The target is Immunity protein 30 domain-containing protein.

Target sequence: MITFRKLIGDINKNQESDQQSPLEVWFESVLDVPIDSLAVEDLCRAIRQKVCIEQLMPRVLAVLTEDPLAGEYYDGELIASLSTLGNGDLKNSKDVFFEIKKIINKIDTSDLDSELKSDVLKISK

Starting binder: SEPLEELANKVLEVLPLKKMKKFIELLEKLGRKEDAEVVKEVLSILENGDEGKVDPQTFARMLRKAQDIFDEYFDKLMEFIKQQ

Computed backbone of the complex, before any changes:
Amino acid sequence: MITFRKLIGDINKNQESDQQSPLEVWFESVLDVPIDSLAVEDLCRAIRQKVCIEQLMPRVLAVLTEDPLAGEYYDGELIASLSTLGNGDLKNSKDVFFEIKKIINKIDTSDLDSELKSDVLKISK
Amino acid sequence: SEPLEELANKVLEVLPLKKMKKFIELLEKLGRKEDAEVVKEVLSILENGDEGKVDPQTFARMLRKAQDIFDEYFDKLMEFIKQQ
């Protein structure tokens, strides 16, 4: 199935193996995980790092379809991650993102904390 | 709760309290006052054991923000520590 390794290839021709950043260690840990099977935490981190956004969006849609407020550590963590994306990040994902926006637009925002409400509104525009 | 404790522990593994203090110094030196305040708030809560006094979702967001800030400035922090 589709993985980050298949999409990016050899991402670490790393001669600096003496010291890897925590981000590099994390990315190696998910490099061979099928993207359509990414756990919510890893999906959120990949989005925030803007890695392979086009291929992540179907997985985002699947997760939000089951739980619009999906998150590993707090409600709405996936929405918060999506709110960091700009139009350039989504230009090849318009159809899938349109479906994602439909789900998010149905969320009743009256009970949401102010940060999550702001994230929802940013995406809805 | 257990997910919040797990997130806090993940942050502390890569950014122990001593390194958070150095990180705050670096962020202030770089003019990153908002990022420095996030790390300062996390440090204060963890140092004082005040995790139970903060709204759990608010603290989880703070921890996630701190992780993202650390990811962005990791190389600069390592260089800063080496020069000390």

Nothing was measured in a lab; every structure and every effect on binding is a model's prediction.

The first candidate made the change E6R in the binder's helix 1, where the glutamate only grazed the target's Y73. For predicted binding, this was beneficial. The arginine formed a salt bridge with the target's E72, so the gain probably came from offering that acid an opposite charge. E6R was kept in the template, the best design so far and the basis for each new candidate.

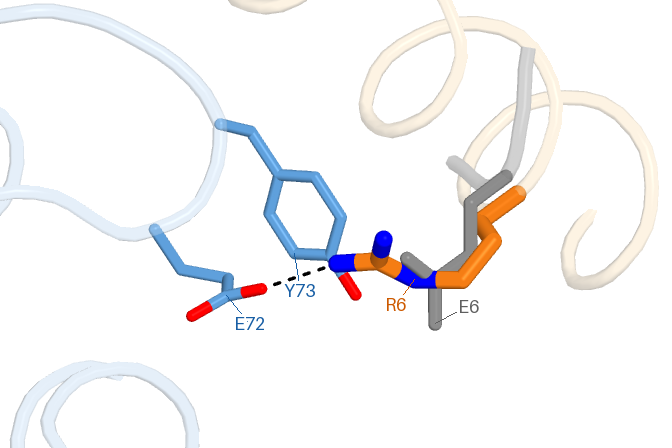
E6R beside the target's E72 and Y73, with the old side chain in gray, the new one in orange and target residues in blue. These views use one predicted model apiece and draw its polar contacts as dashes; the text counts only contacts that most of the models share.

In helix 4, D68P replaced an aspartate that lay against the target's R48 and formed a salt bridge with it. Adding this change was expected to make binding far weaker. The model found no reliable placement for the binder. Proline removes the charge and tends to disrupt helices, and either could have been responsible.

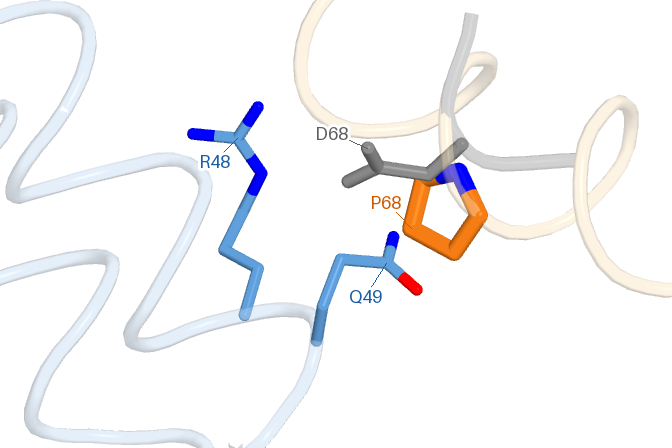
D68P laid onto the template's pose, near the target's R48 and Q49.

D68K swapped the same partner of R48 for lysine. The computed effect, judged against the template, was a large reduction in binding, again with an uncertain pose. Lysine suits helices well, so the two results together suggest that the negative charge facing R48 mattered.

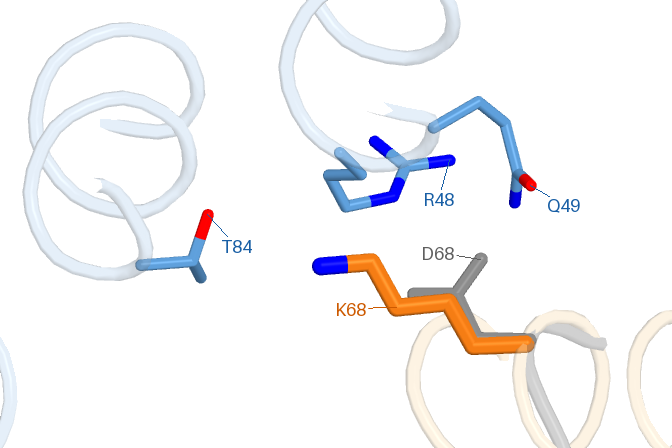
D68K laid onto the template's pose, with the target's R48, Q49 and T84.

A60V altered a helix 4 alanine that rested on the target's Y74. Relative to the template, it conferred greatly diminished binding in the model. No dependable pose emerged, but a branched side chain may have been too bulky so close to the ring.

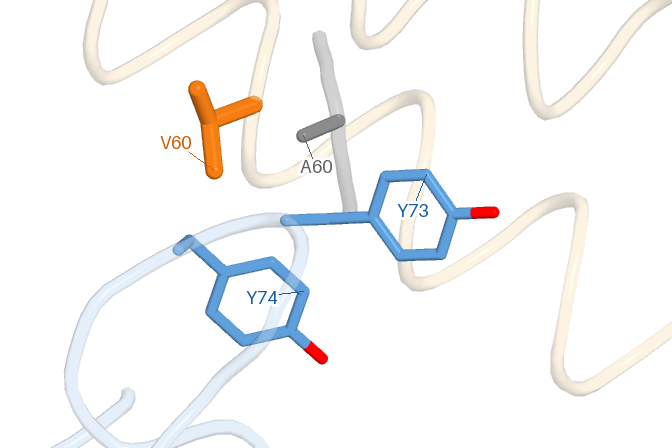
A60V next to the target's Y73 and Y74.

A60K put a long, flexible, charged residue in that same spot against the target's Y74. For binding, it was predicted to be very harmful. The binder's placement was again unresolved, though a shortage of room would account for both lysine and valine.

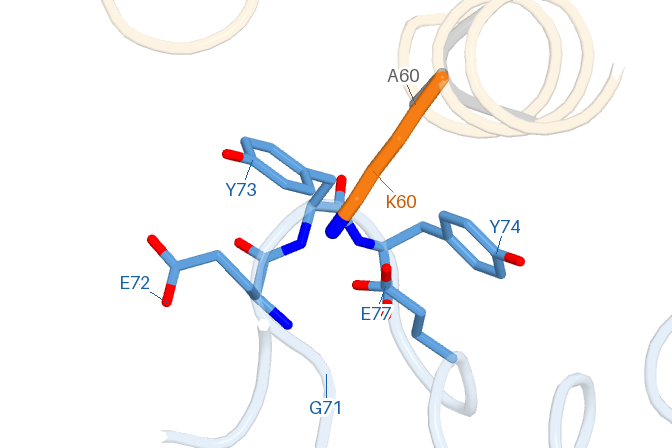
A60K laid onto the template's pose, among the target's G71, E72, Y73, Y74 and E77.

Further along helix 4, Q67K replaced a glutamine that lightly brushed the target's R45 and R48. With this change added, binding was expected to be much weaker. The model could not settle on a complex. Plausibly, the two arginines repelled a positive charge placed beside them.

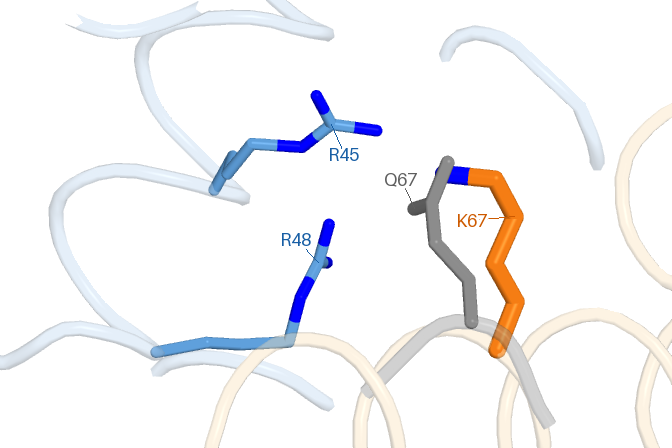
Q67K with the target's R45 and R48.

F74Y added a hydroxyl to a helix 4 phenylalanine that sat against the target's S21 and P22. Its predicted effect on binding was an improvement over the template. The ring kept the same partners, while elsewhere the binder's Q57 gained a hydrogen bond to the target's D75. The local contacts did not explain the benefit. F74Y joined E6R in the template.

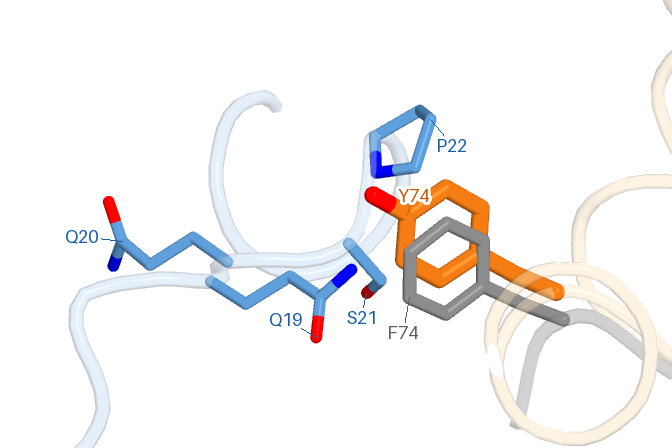
F74Y alongside the target's Q19, Q20, S21 and P22.

A60L returned to the binder's A60, which now nestled against both Y73 and Y74 of the target. Judged against the template, it conferred sharply diminished predicted binding. Leucine still touched both rings, but the binder's Q57 lost its packing against the target's Y74 and its hydrogen bonding to D75. The extra bulk probably pushed the surfaces apart, in keeping with the valine and lysine results.

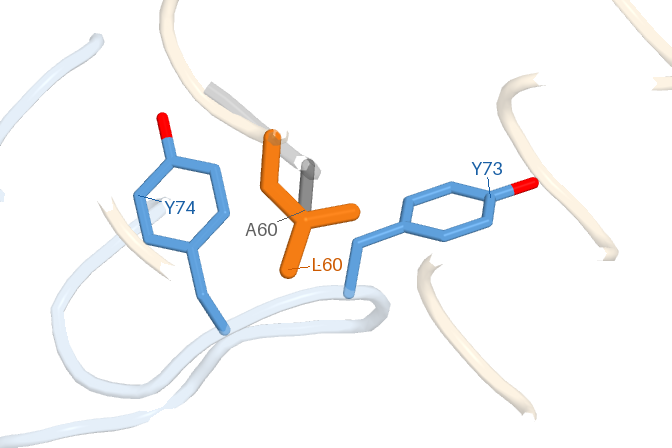
A60L against the target's Y73 and Y74.

Next door, R61Y replaced an arginine that leaned on the target's Y74 and E115 and made salt bridges with D113, E115 and D119. For modelled binding, the change was severely harmful, and it left no trustworthy pose. An aromatic ring presumably could not stand in for a positive charge at this acidic patch.

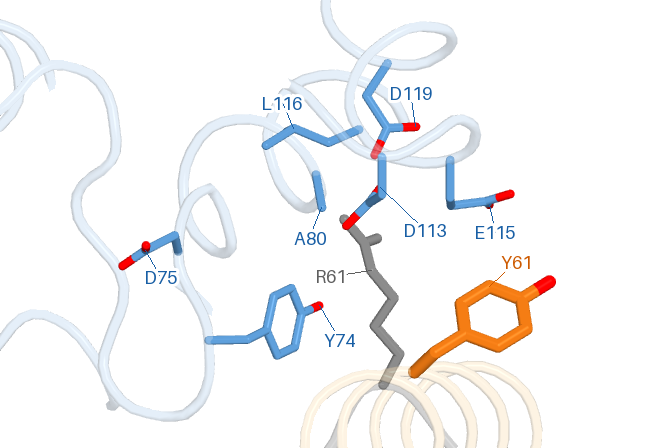
R61Y among the target's Y74, D75, A80, D113, E115, L116 and D119.

R61M offered the same tyrosine and acidic patch a methionine, flexible like arginine but neutral. Adding it was expected to weaken binding greatly. The pose was uncertain here too, and the likely lesson was that a long side chain without the charge is not enough.

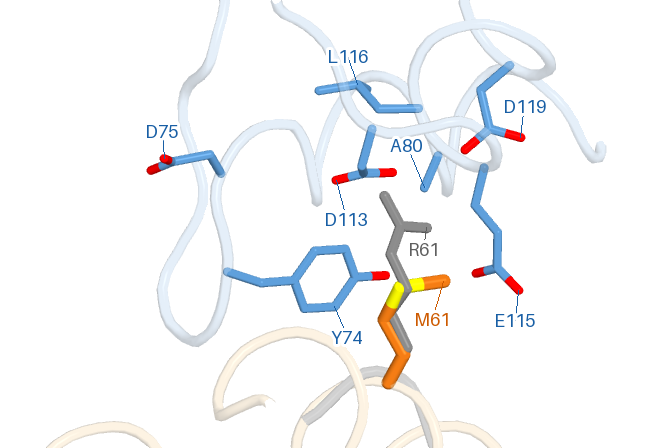
R61M laid onto the template's pose, with the target's Y74, D75, A80, D113, E115, L116 and D119.

F70V shrank a helix 4 phenylalanine that lay against the target's P22. The computed effect on binding was roughly neutral, and the template kept F70. Valine hardly reached P22, which suggests that this particular contact contributed little.

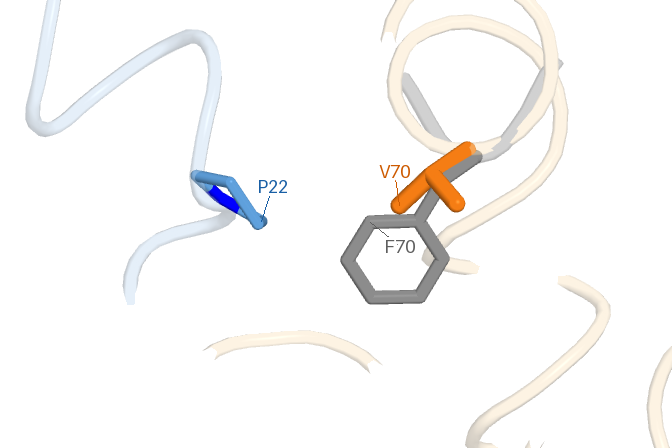
F70V beside the target's P22.

R64L changed a helix 4 arginine that pressed against the target's Y74 and R48, close to the latter's positive charge. Compared with the template, it conferred greatly improved binding in the prediction. Leucine settled against the target's Y73, Y74 and E77, probably relieving repulsion while giving the rings a nonpolar partner. The gain came even though the binder's Q57 lost a hydrogen bond to D75, its A60 lost contact with the target's Y74, and its K65 lost a salt bridge to E115. R64L was carried forward.

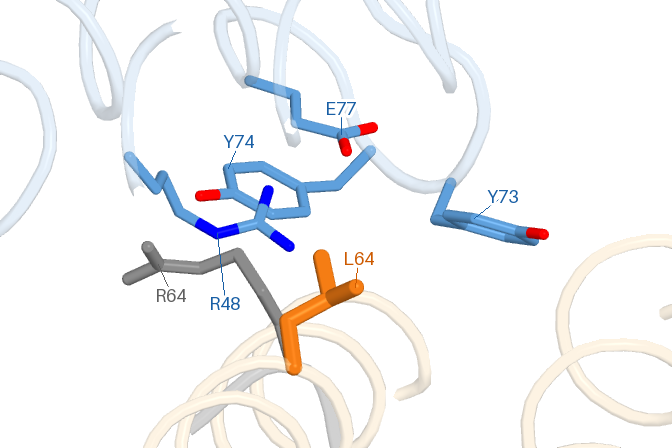
R64L with the target's R48, Y73, Y74 and E77.

Back in helix 1, L7Y replaced a leucine that touched the target's Y73. For predicted binding, this was very harmful. The tyrosine kept that contact, and the binder's A60 regained the target's Y74, but the binder's K10 lost its salt bridge to E41 and its hydrogen bond to Y73. The larger ring may have crowded the lysine out of position.

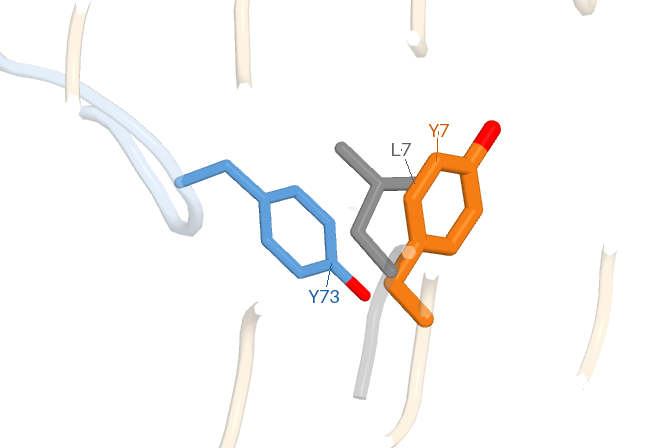
L7Y next to the target's Y73.

D55R reversed the charge of a binder loop residue that had no consistent contact with the target. Adding it was expected to leave binding about the same, and it was not kept. The arginine formed a salt bridge with the target's E115, and the binder's T58 gained a hydrogen bond to that glutamate. Such contacts may barely repay the cost of shedding water and ordering a loop.

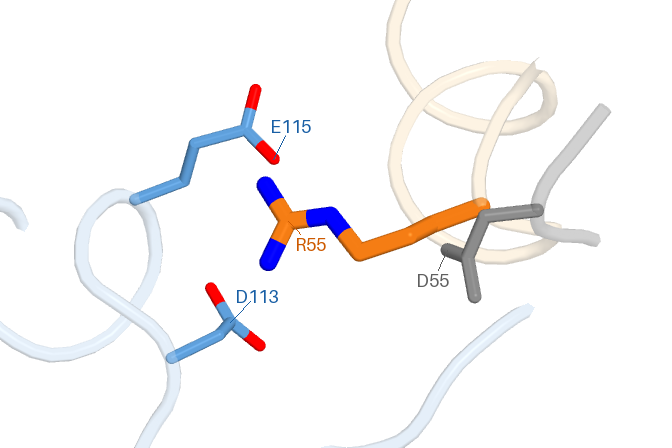
D55R near the target's D113 and E115.

R61D put an acid in place of the binder's R61, which in this template lay against the target's Y74 and E115 and paired with the charges of E115 and D119. The modelled effect was a large reduction in binding. Aspartate made a hydrogen bond to the target's Y74 but sat near the like charge of E115, and the binder's A60 lost contact with Y73. As with tyrosine and methionine, losing the positive charge was the likely problem.

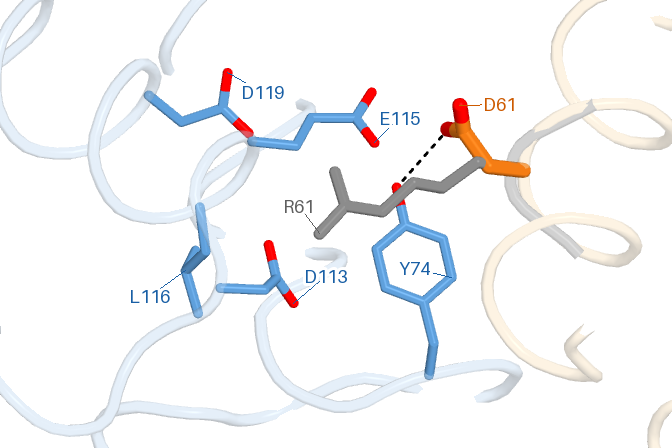
R61D among the target's Y74, D113, E115, L116 and D119.

D71V replaced a helix 4 aspartate that touched the target's L23 and formed a salt bridge with R45. Judged against the template, it conferred diminished predicted binding. Valine still met L23, but the salt bridge was gone, which probably explains the decline. The binder also lost V14's contact with the target's P22 and Q67's hydrogen bond to R48.

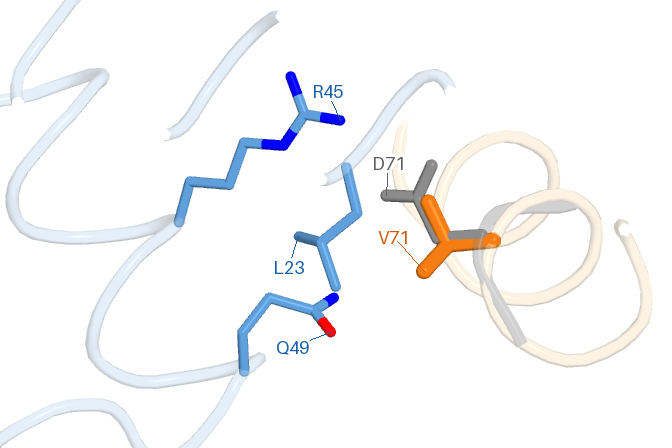
D71V with the target's L23, R45 and Q49.

The best design overall carried E6R/R64L/F74Y. It was predicted to bind far better than the starting binder, with a confidently modelled interface.

Final binder: SEPLERLANKVLEVLPLKKMKKFIELLEKLGRKEDAEVVKEVLSILENGDEGKVDPQTFARMLLKAQDIFDEYYDKLMEFIKQQ

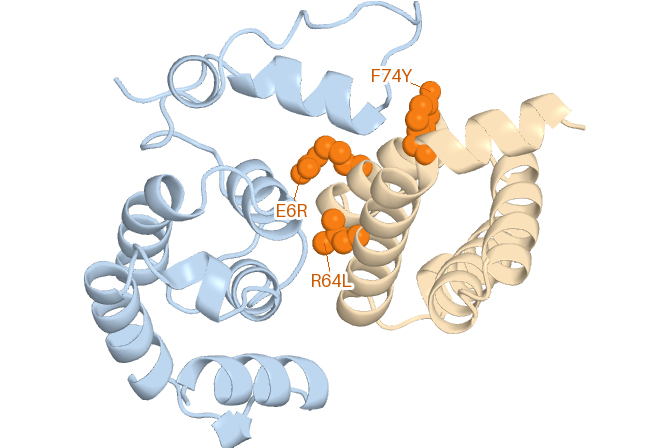
The whole final complex, with the target in pale blue, the binder in pale orange and the side chains of E6R/R64L/F74Y as orange spheres.

For this target, the predictions favored an interface carried mainly by helix 4, with charges matched patch by patch. The binder did best with arginine at 61 facing the target's E115 and D119, and with aspartates at 68 and 71 facing R48 and R45. Helix 1 added R6 and K10, opposite the target's E72 and E41.

Around the target's Y73 and Y74, the predictions favored nonpolar binder residues of carefully matched size: alanine at 60 and leucines at 7 and 64, with Q57 nearby reaching the backbone of the target's D75. Against the target's S21 and P22, tyrosine was preferred to phenylalanine at binder position 74. Positions 55 and 70 each tolerated the one change tried.

What the predictions disfavored in the binder was extra bulk at 60, tyrosine at 7, a neutral or acidic residue at 61, loss of the acid at 68 or 71, and positive charge at 64, 67 or 68, near the target's R48.